# Substitutions in a nanobody directed at an arthropod sulfiredoxin

The nanobody covered a patch of an arthropod sulfiredoxin made up of strands, a short helical segment and adjoining loops. This surface mixed aromatic and aliphatic side chains with charged groups and exposed backbone. All structures and effects described here were computed, and none came from a binding measurement.

Target sequence: MDTTVHSAGINETHLVPMSVIQRPIPSVLDEQKVQSLMETIKNEASEEEVPPIDLLWITGSEGGDYYFSFGGCHRFEAYKRLQRPTIKAKLVKSTLGDLYHYMGSSAPKYLA

Starting nanobody sequence: QLQLVESGGGLVQAGGSMRLSCAASGFSIIATMGWHRQAPGKQRELVAKIAFGATLYDDSVKGRFTISRDNTKNTVYLQMNSLKVEDTAVYYCAANHNTGSGPTVYWGQGTQVTVSS

Here is the predicted structure of the unmutated complex.
């Protein structure tokens, strides 16, 4: 039975362009942690040990695909400052309702 | 100019196979691509999508359809096996042009797939 093909890659790590990721909640950053992560990322061997961020993958009612990040703020900021085009991420199939868990009443009522 | 061109549709007997292609031009490699279908008298529904190597399928096509993407050609494929009469529909390619502020969804013109008993 080939049912694993249907969901292949959703729970695995993928390289996701920084440009498609939305972080709707401002991050609270420890500057020393960001600087330390930047040094880790610059070294290819130690970069392999940086865990992927989680992305909520939500499809809107008219076919739009949205990629939201809420955790991993120091990792995201480090990649952003190093101007990296992609970041390792795990895509988690999610719903608008899941977005309410993170944003509460600030969550959009509608995603197209 | 952003453009999607589907090909590969036609008539096929139940139990048969068919491969659809959708070539995208003018899109960045960051676009999510997928297939939807619309049967007569029904709403358009998701069939499969692929984003950055991750794939999702509608339950109705589980185990029978495979989506894949060739990023060097900006082309997405839908391999459809074990076709059923219920798979008869116009199949539309969709692509998301996403720049971080949200997606814009582009649609192809559609290709007819007809599965006869």
């Amino acid at each position: 039975m080939d049912t694993t093909v249907h969901s292949a890659g959703i729970n695995e790590t993928h390289l996701v362009p920084m440009s498609v990721i939305q972080r709707p909640i401002p991050s609270v950053l420890d500057e020393q942690k960001v600087q330390s992560l930047m040094e880790t990322i610059k070294n290819e061997a130690s970069e392999e040990e940086v865990p992927p961020i989680d992305l909520l993958w939500i499809t809107g009612s008219e076919g739009g695909d949205y990629y939201f990040s809420f955790g991993g703020c120091h990792r995201f900021e480090a990649y952003k400052r190093l101007q990296r085009p992609t970041i390792k991420a795990k895509l988690v199939k999610s719903t608008l309702g899941d977005l309410y868990h993170y944003m509460g009443s600030s969550a959009p009522k509608y995603l197209a | 100019q952003l453009q999607l061109v589907e090909s590969g549709g036609g008539l096929v007997q139940a139990g048969g196979s068919m491969r659809l292609s959708c070539a995208a031009s003018g899109f960045s490699i960051i676009a999510t691509m997928g297939w939807h279908r619309q049967a007569p008298g029904k709403q358009r529904e998701l069939v499969a999508k692929i984003a950055f190597g991750a794939t999702l399928y509608d339950d109705s096509v589980k185990g029978r359809f495979t989506i894949s993407r060739d990023n060097t050609k900006n082309t997405v494929y839908l391999q459809m096996n074990s076709l059923k009469v219920e798979d008869t529909a116009v199949y539309y390619c969709a692509a998301n042009h996403n720049t971080g502020s949200g997606p814009t969804v582009y649609w192809g013109q559609g290709t007819q797939v007809t599965v006869s008993s």

Numbering runs sequentially along each chain, without an antibody scheme. Target residues are identified as such, and all others belong to the binder. Each round was compared with the working design, the best up to that point.

## Round 1: Ala54Leu + Gly100Arg

Ala54 in CDR2 lay against target His14 and Trp57, while Gly100 in CDR3 shared a backbone hydrogen bond with target Ser19. The pair was predicted to impair binding, and the starting design was retained. Leu54 exchanged target His14 for Leu91, and Arg100 only grazed the surface. Losing the backbone bond may have outweighed any added hydrophobic contact.

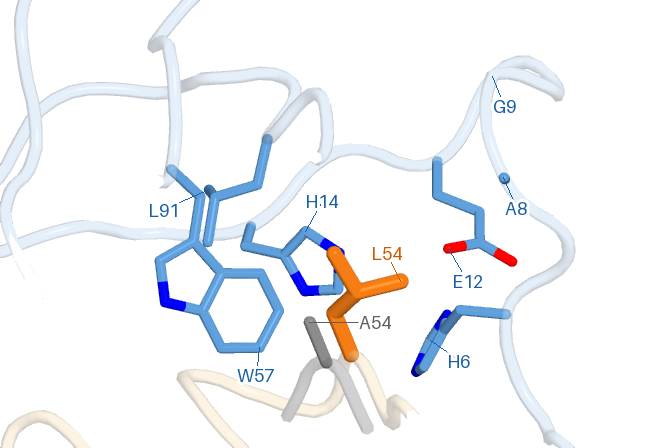
Ala54Leu is shown near target His14, Trp57 and Leu91, with the old side chain gray, the new one orange and target residues blue. Dashes in these pictures mark polar contacts in a single prediction; the text goes by what most predictions agree on, which may be fewer bonds.

## Round 2: Leu56Asp + Gly100Gln

Leu56 in CDR2 rested on target Trp57 and Lys93, and Gly100 bonded to the backbone of target Ser19. This variant was expected to be a stronger binder and became the working design. Asp56 kept the leucine's contacts and formed a salt bridge with target Lys93, while Gln100 preserved the backbone bond and added packing on target Ser19. Charge pairing plausibly helped, although neither substitution was tested alone.

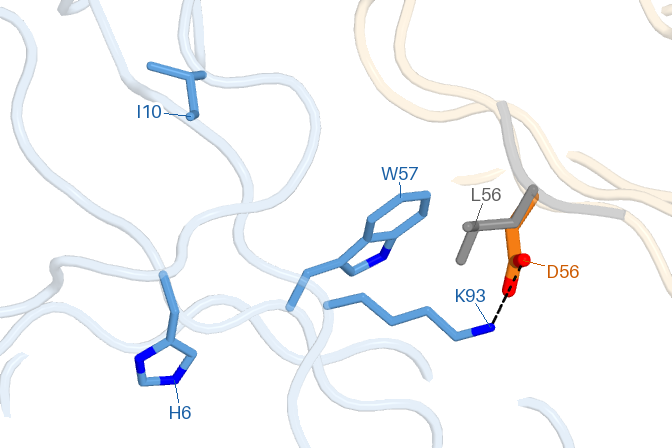
Leu56Asp is shown beside target Trp57 and Lys93.

## Round 3: Ile29Phe + Ala54Glu

Ile29 in CDR1 scarcely reached target Ser19, and Ala54 now contacted target His14, Trp57 and Leu91. Predicted binding was essentially unchanged, so neither substitution was adopted. Phe29 settled on target Pro17 and Val20, and Glu54 hydrogen-bonded to target His14. Losses elsewhere, including the contact between Phe52 and target Val20, may have offset these gains.

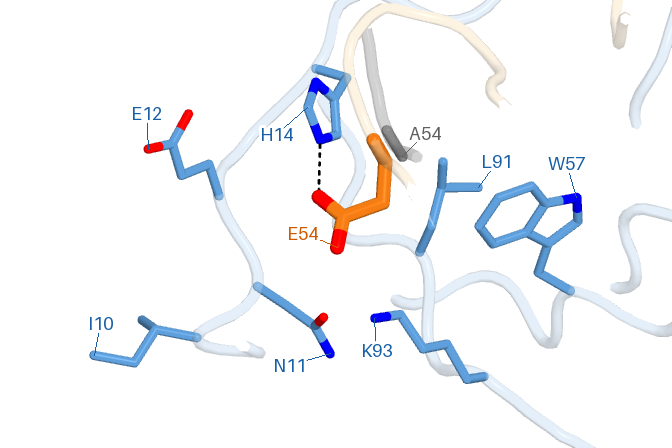
Ala54Glu is shown among target His14, Trp57, Leu91 and Lys93.

## Round 4: Thr32Ser + His97Arg

Thr32 in CDR1 hydrogen-bonded to target Asp65 and Tyr67, whereas His97 in CDR3 had no stable target contact. The substitutions were expected to enhance affinity and were carried forward. Ser32 kept only the bond to target Asp65, and Arg97 remained unengaged. Asn96 gained contact with target Asp65, and Trp107 with target Gly63, suggesting an indirect benefit from altered seating.

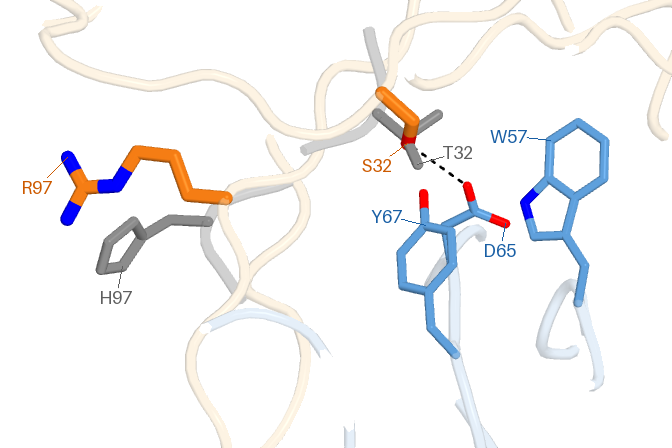
Thr32Ser + His97Arg is shown with target Trp57, Asp65 and Tyr67.

## Round 5: Ser32Thr + Ser101Glu

Ser32 bonded to target Asp65, and Ser101 in CDR3 brushed target Gln22. The result was expected to be a weaker binder and was set aside. Thr32 regained its bond to target Tyr67 while Glu101 stayed peripheral, so the contacts did not explain the decline.

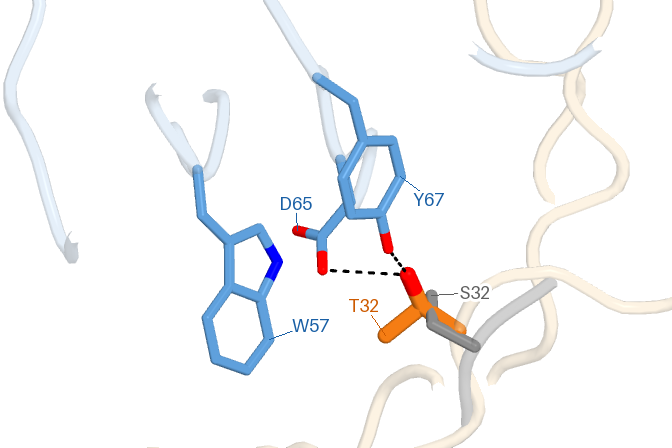
Ser32Thr is shown next to target Trp57, Asp65 and Tyr67.

## Round 6: Ala54Leu + Gln100Tyr

Ala54 sat against target His14, Trp57 and Leu91, and Gln100 engaged target Ser19. The combination was predicted to impair binding severely and was rejected. Both new residues kept these partners, but Phe52 gained packing on target His14 and lost it on target Val20. Added bulk may have shifted CDR2, though a similar change accompanied the neutral result of round 3, leaving the size of this loss unexplained.

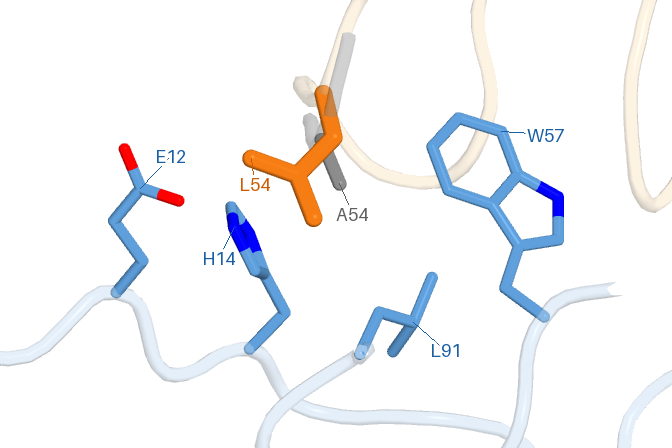
Ala54Leu is shown with target Glu12, His14, Trp57 and Leu91.

## Round 7: Ala54Ile + Pro103Ser

Ala54 occupied the same site, while Pro103 in CDR3 lay on target Gly64 and Tyr66. These changes were expected to reduce affinity greatly, and the working design stood. Ile54 kept the alanine's partners and Ser103 added a bond to the backbone of target Asp65, but Ser32, Ala51 and Asn96 each lost packing. Crowding by the branched isoleucine or loss of proline's rigidity could have been responsible.

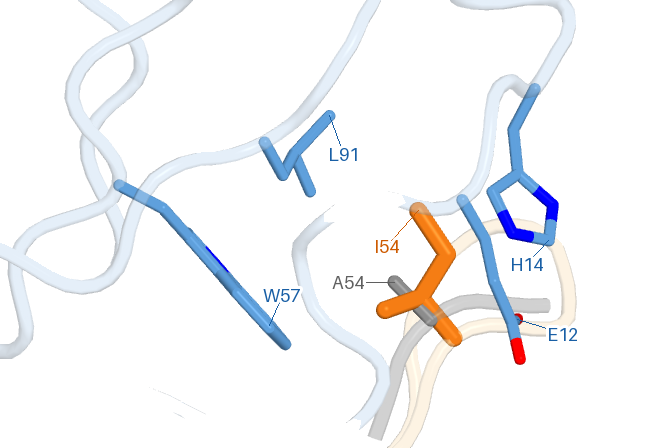
Ala54Ile is shown against target His14, Trp57 and Leu91.

## Round 8: Lys49Tyr + Gln100Tyr

Lys49 in CDR2 lay along target Trp57, hydrogen-bonded to target Thr59 and formed a salt bridge with target Asp65. Gln100 contacted target Ser19. The variant was expected to be a much weaker binder and was discarded. It could not be placed reliably on the target, so its contacts were unknown. Tyrosine's inability to replace the lysine's charge offered a likely, though unisolated, cause.

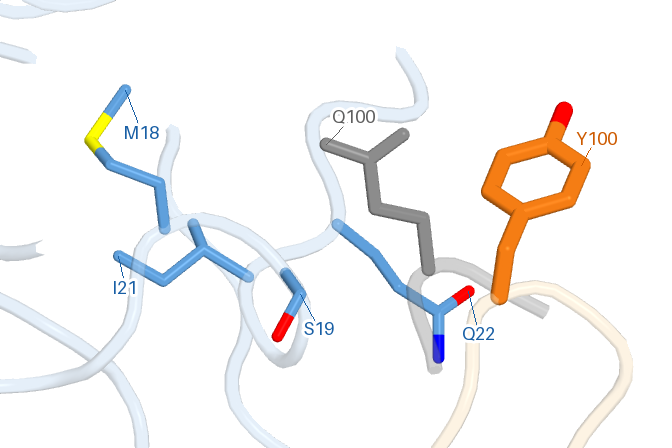
Gln100Tyr is shown near target Met18, Ser19, Ile21 and Gln22.

## Round 9: Ala54Gln + Asn98Glu

Ala54 touched target His14, Trp57 and Leu91. Asn98 in CDR3 contacted target Val20 and Tyr67 and bonded to the backbone of target Asp65. Affinity was expected to fall, and the pair was not kept. Gln54 gained a hydrogen bond to target His14, but Glu98 retained only target Val20, and Gln100 released target Ser19. A longer, acidic side chain probably fitted poorly where asparagine could donate a hydrogen bond.

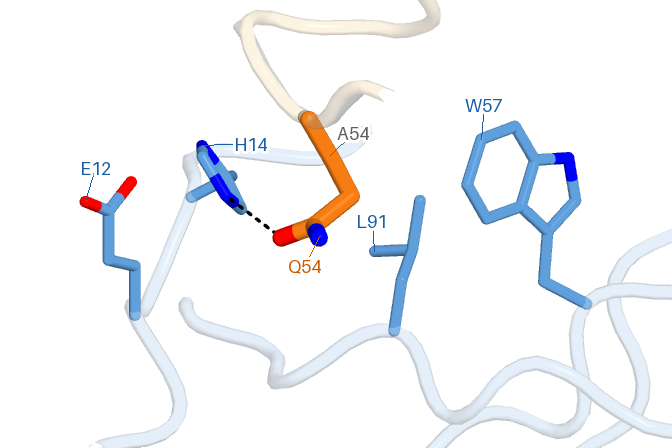
Ala54Gln is shown beside target His14, Trp57 and Leu91.

## Round 10: Asn96Arg + Pro103Tyr

Asn96 in CDR3 bonded to the target backbone at Gly63 and Asp65, and Pro103 covered target Gly64 and Tyr66. Replacing both was predicted to impair binding sharply, so the working design was unchanged. Arg96 formed a salt bridge with target Asp65 and Tyr103 made backbone bonds, yet Asn98 lost target Tyr67 and Gln100 lost target Ser19. The larger residues appeared to gain local contacts at the expense of the rest of the loop.

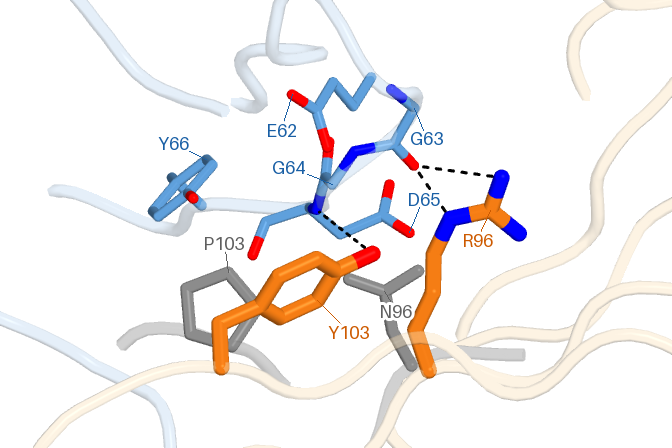
Asn96Arg + Pro103Tyr is shown along target Glu62 to Tyr66.

## Round 11: Ala54Arg + Asp56Leu

Ala54 adjoined target His14, Trp57 and Leu91, and Asp56 paired with target Lys93. The substitutions were expected to reduce affinity and were dropped. Arg54 bonded to the backbone of target Leu91, while Leu56 maintained packing without the salt bridge. This agreed with round 2 on the likely value of that charge pair, although arginine's bulk may also have mattered.

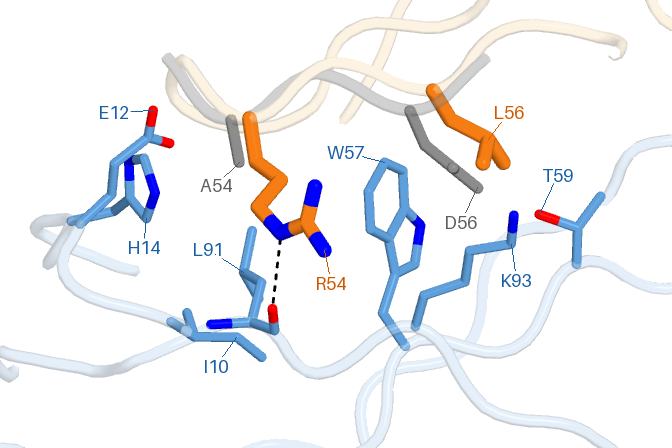
Ala54Arg + Asp56Leu is shown with target His14, Trp57, Leu91 and Lys93.

## Round 12: Lys49Leu + Gly102Glu

Lys49 engaged target Trp57, Thr59 and Asp65, whereas Gly102 in CDR3 only skimmed target Gln22. The outcome was a far weaker predicted binder, which was not adopted. Leu49 rested on target Trp57 and Thr59 without the lysine's polar bonds, and Glu102 found no lasting partner. The Asp56 salt bridge and Gln100 backbone bond also disappeared. As in round 8, removing the positive charge was a plausible cause, but replacing a flexible glycine may have contributed.

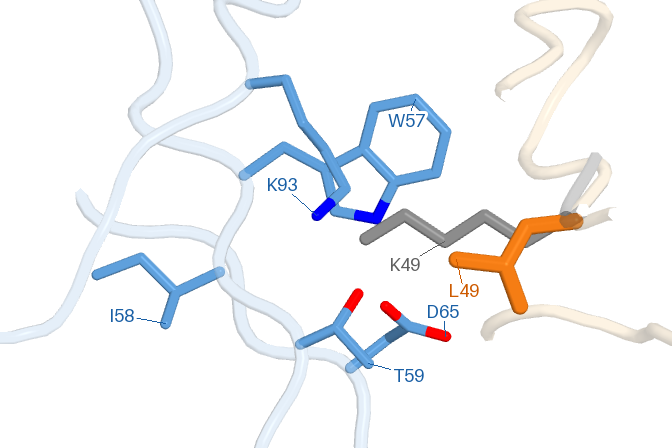
Lys49Leu is shown among target Trp57, Thr59, Asp65 and Lys93.

## Round 13: Thr99Asn + Pro103Leu

Thr99 in CDR3 made marginal contact with target Ser19 and Val20, and Pro103 lay on target Gly64 and Tyr66. The pair was expected to reduce affinity substantially and was rejected. Asn99 merely grazed target Tyr66, Leu103 had no stable contact, and Asn98 and Gln100 lost their bonds to the target backbone. The pattern suggested that proline helped hold CDR3 in shape.

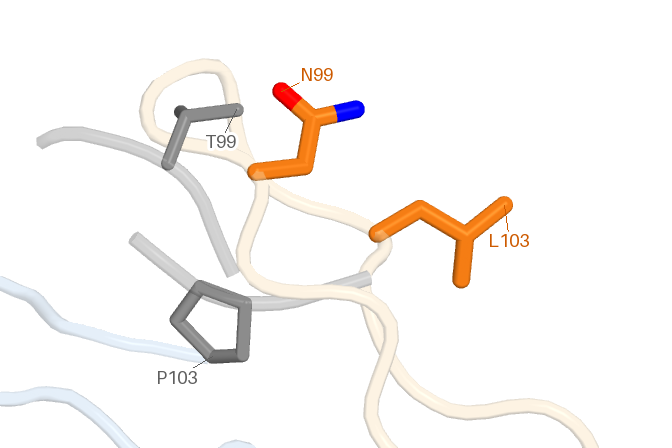
Thr99Asn + Pro103Leu is shown with the old binder laid onto the new pose and no target residue close enough to draw.

## Round 14: Phe52Gly + Asp56Lys

Phe52 in CDR2 nestled among target Val16, Pro17, Val20 and Tyr67, with a backbone hydrogen bond to target His14. Asp56 paired with target Lys93. The changes were predicted to impair binding heavily and were not retained. No dependable binding geometry emerged. Glycine removed a large hydrophobic side chain and lysine introduced a like charge near target Lys93, so either could have destabilized the interface.

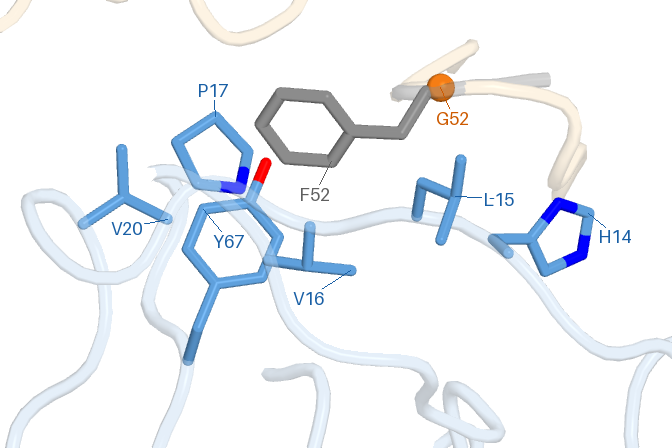
Phe52Gly is shown near target His14, Val16, Pro17, Val20 and Tyr67, with the variant laid onto the earlier design's pose.

## Round 15: Ala31Glu + Gln100Ser

Ala31 in CDR1 lightly touched target Val20 and Tyr67, while Gln100 had both packing and a backbone bond with target Ser19. This pair was predicted to improve binding and entered the working design. Glu31 rested against target Val20, and Ser100 kept the backbone bond. Lys49 moved its hydrogen bond from target Thr59 to the backbone of target Gly63 and gained packing on target Asp65. These adjustments may have tightened the fit, but neither substitution could be credited separately.

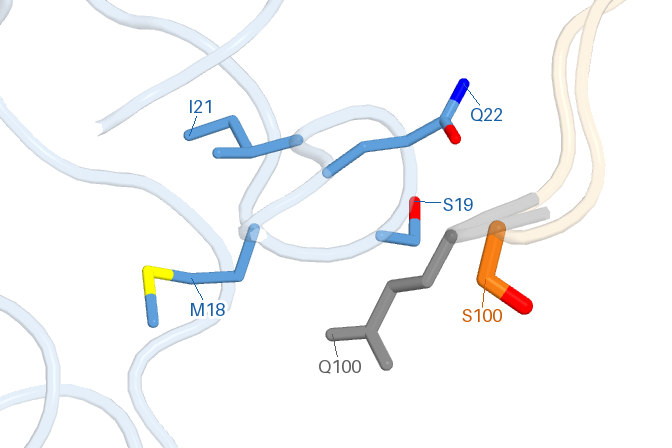
Gln100Ser is shown beside target Met18, Ser19, Ile21 and Gln22.

## Round 16: Ser32Thr + Ser100Gly

Ser32 hydrogen-bonded to target Asp65, and Ser100 to the backbone of target Ser19. The variant was expected to be a weaker binder, so both serines stayed. Thr32 bonded to target Tyr67 instead, and Gly100 lost the backbone bond. Glycine had made that bond in the starting design, so any penalty from its flexibility probably depended on the surrounding sequence.

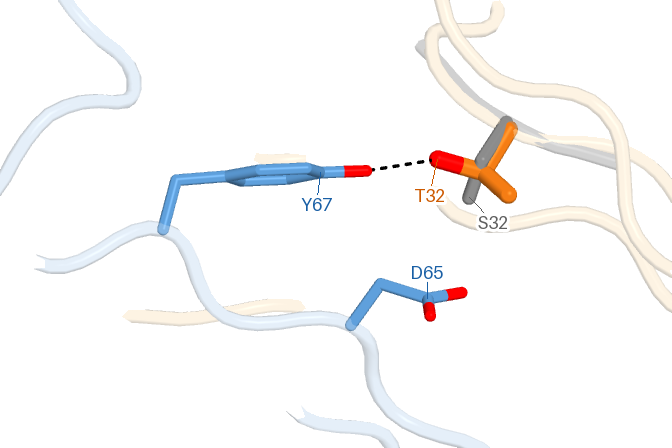
Ser32Thr is shown with target Asp65 and Tyr67.

## The final design: Ala31Glu + Thr32Ser + Leu56Asp + His97Arg + Gly100Ser

The design from round 15 was the best overall. It was expected to be a much stronger binder than the starting nanobody, and its interface was modelled with confidence.

Final sequence: QLQLVESGGGLVQAGGSMRLSCAASGFSIIESMGWHRQAPGKQRELVAKIAFGATDYDDSVKGRFTISRDNTKNTVYLQMNSLKVEDTAVYYCAANRNTSSGPTVYWGQGTQVTVSS

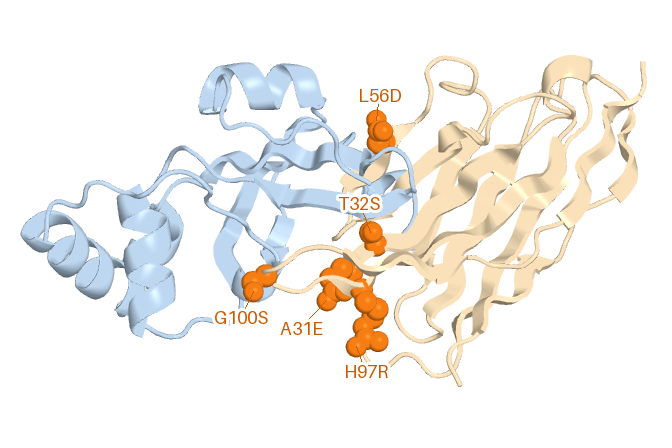
The final complex is shown with the target pale blue, the binder pale orange and side chains that differ from the start as orange spheres.

## What the predictions favored on this target

Because substitutions came in pairs, preferences at single positions remained inferences. In CDR2, the predictions favored a positive Lys49 facing target Asp65, an acidic Asp56 facing target Lys93, and an aromatic Phe52 on the hydrophobic patch of target Val16, Pro17, Val20 and Tyr67. Alanine sufficed at position 54, where no variant with a larger residue improved and only the one with glutamate held level.

In CDR1 and CDR3, they favored compact polar residues: Ser32 beside target Asp65, Asn96 and Asn98 along the target backbone, and Ser100 at target Ser19, with Pro103 probably bracing the loop. Glu31 near target Val20 and the noncontacting Arg97 accompanied gains, without a demonstrated role of their own.

The predictions argued against removing either salt bridge, stripping the Phe52 ring, replacing Pro103, or adding bulk at positions 54, 96 and 98. New local hydrogen bonds often failed to yield a better design, and every variant seen to lose the backbone bond to target Ser19 was predicted to bind more weakly.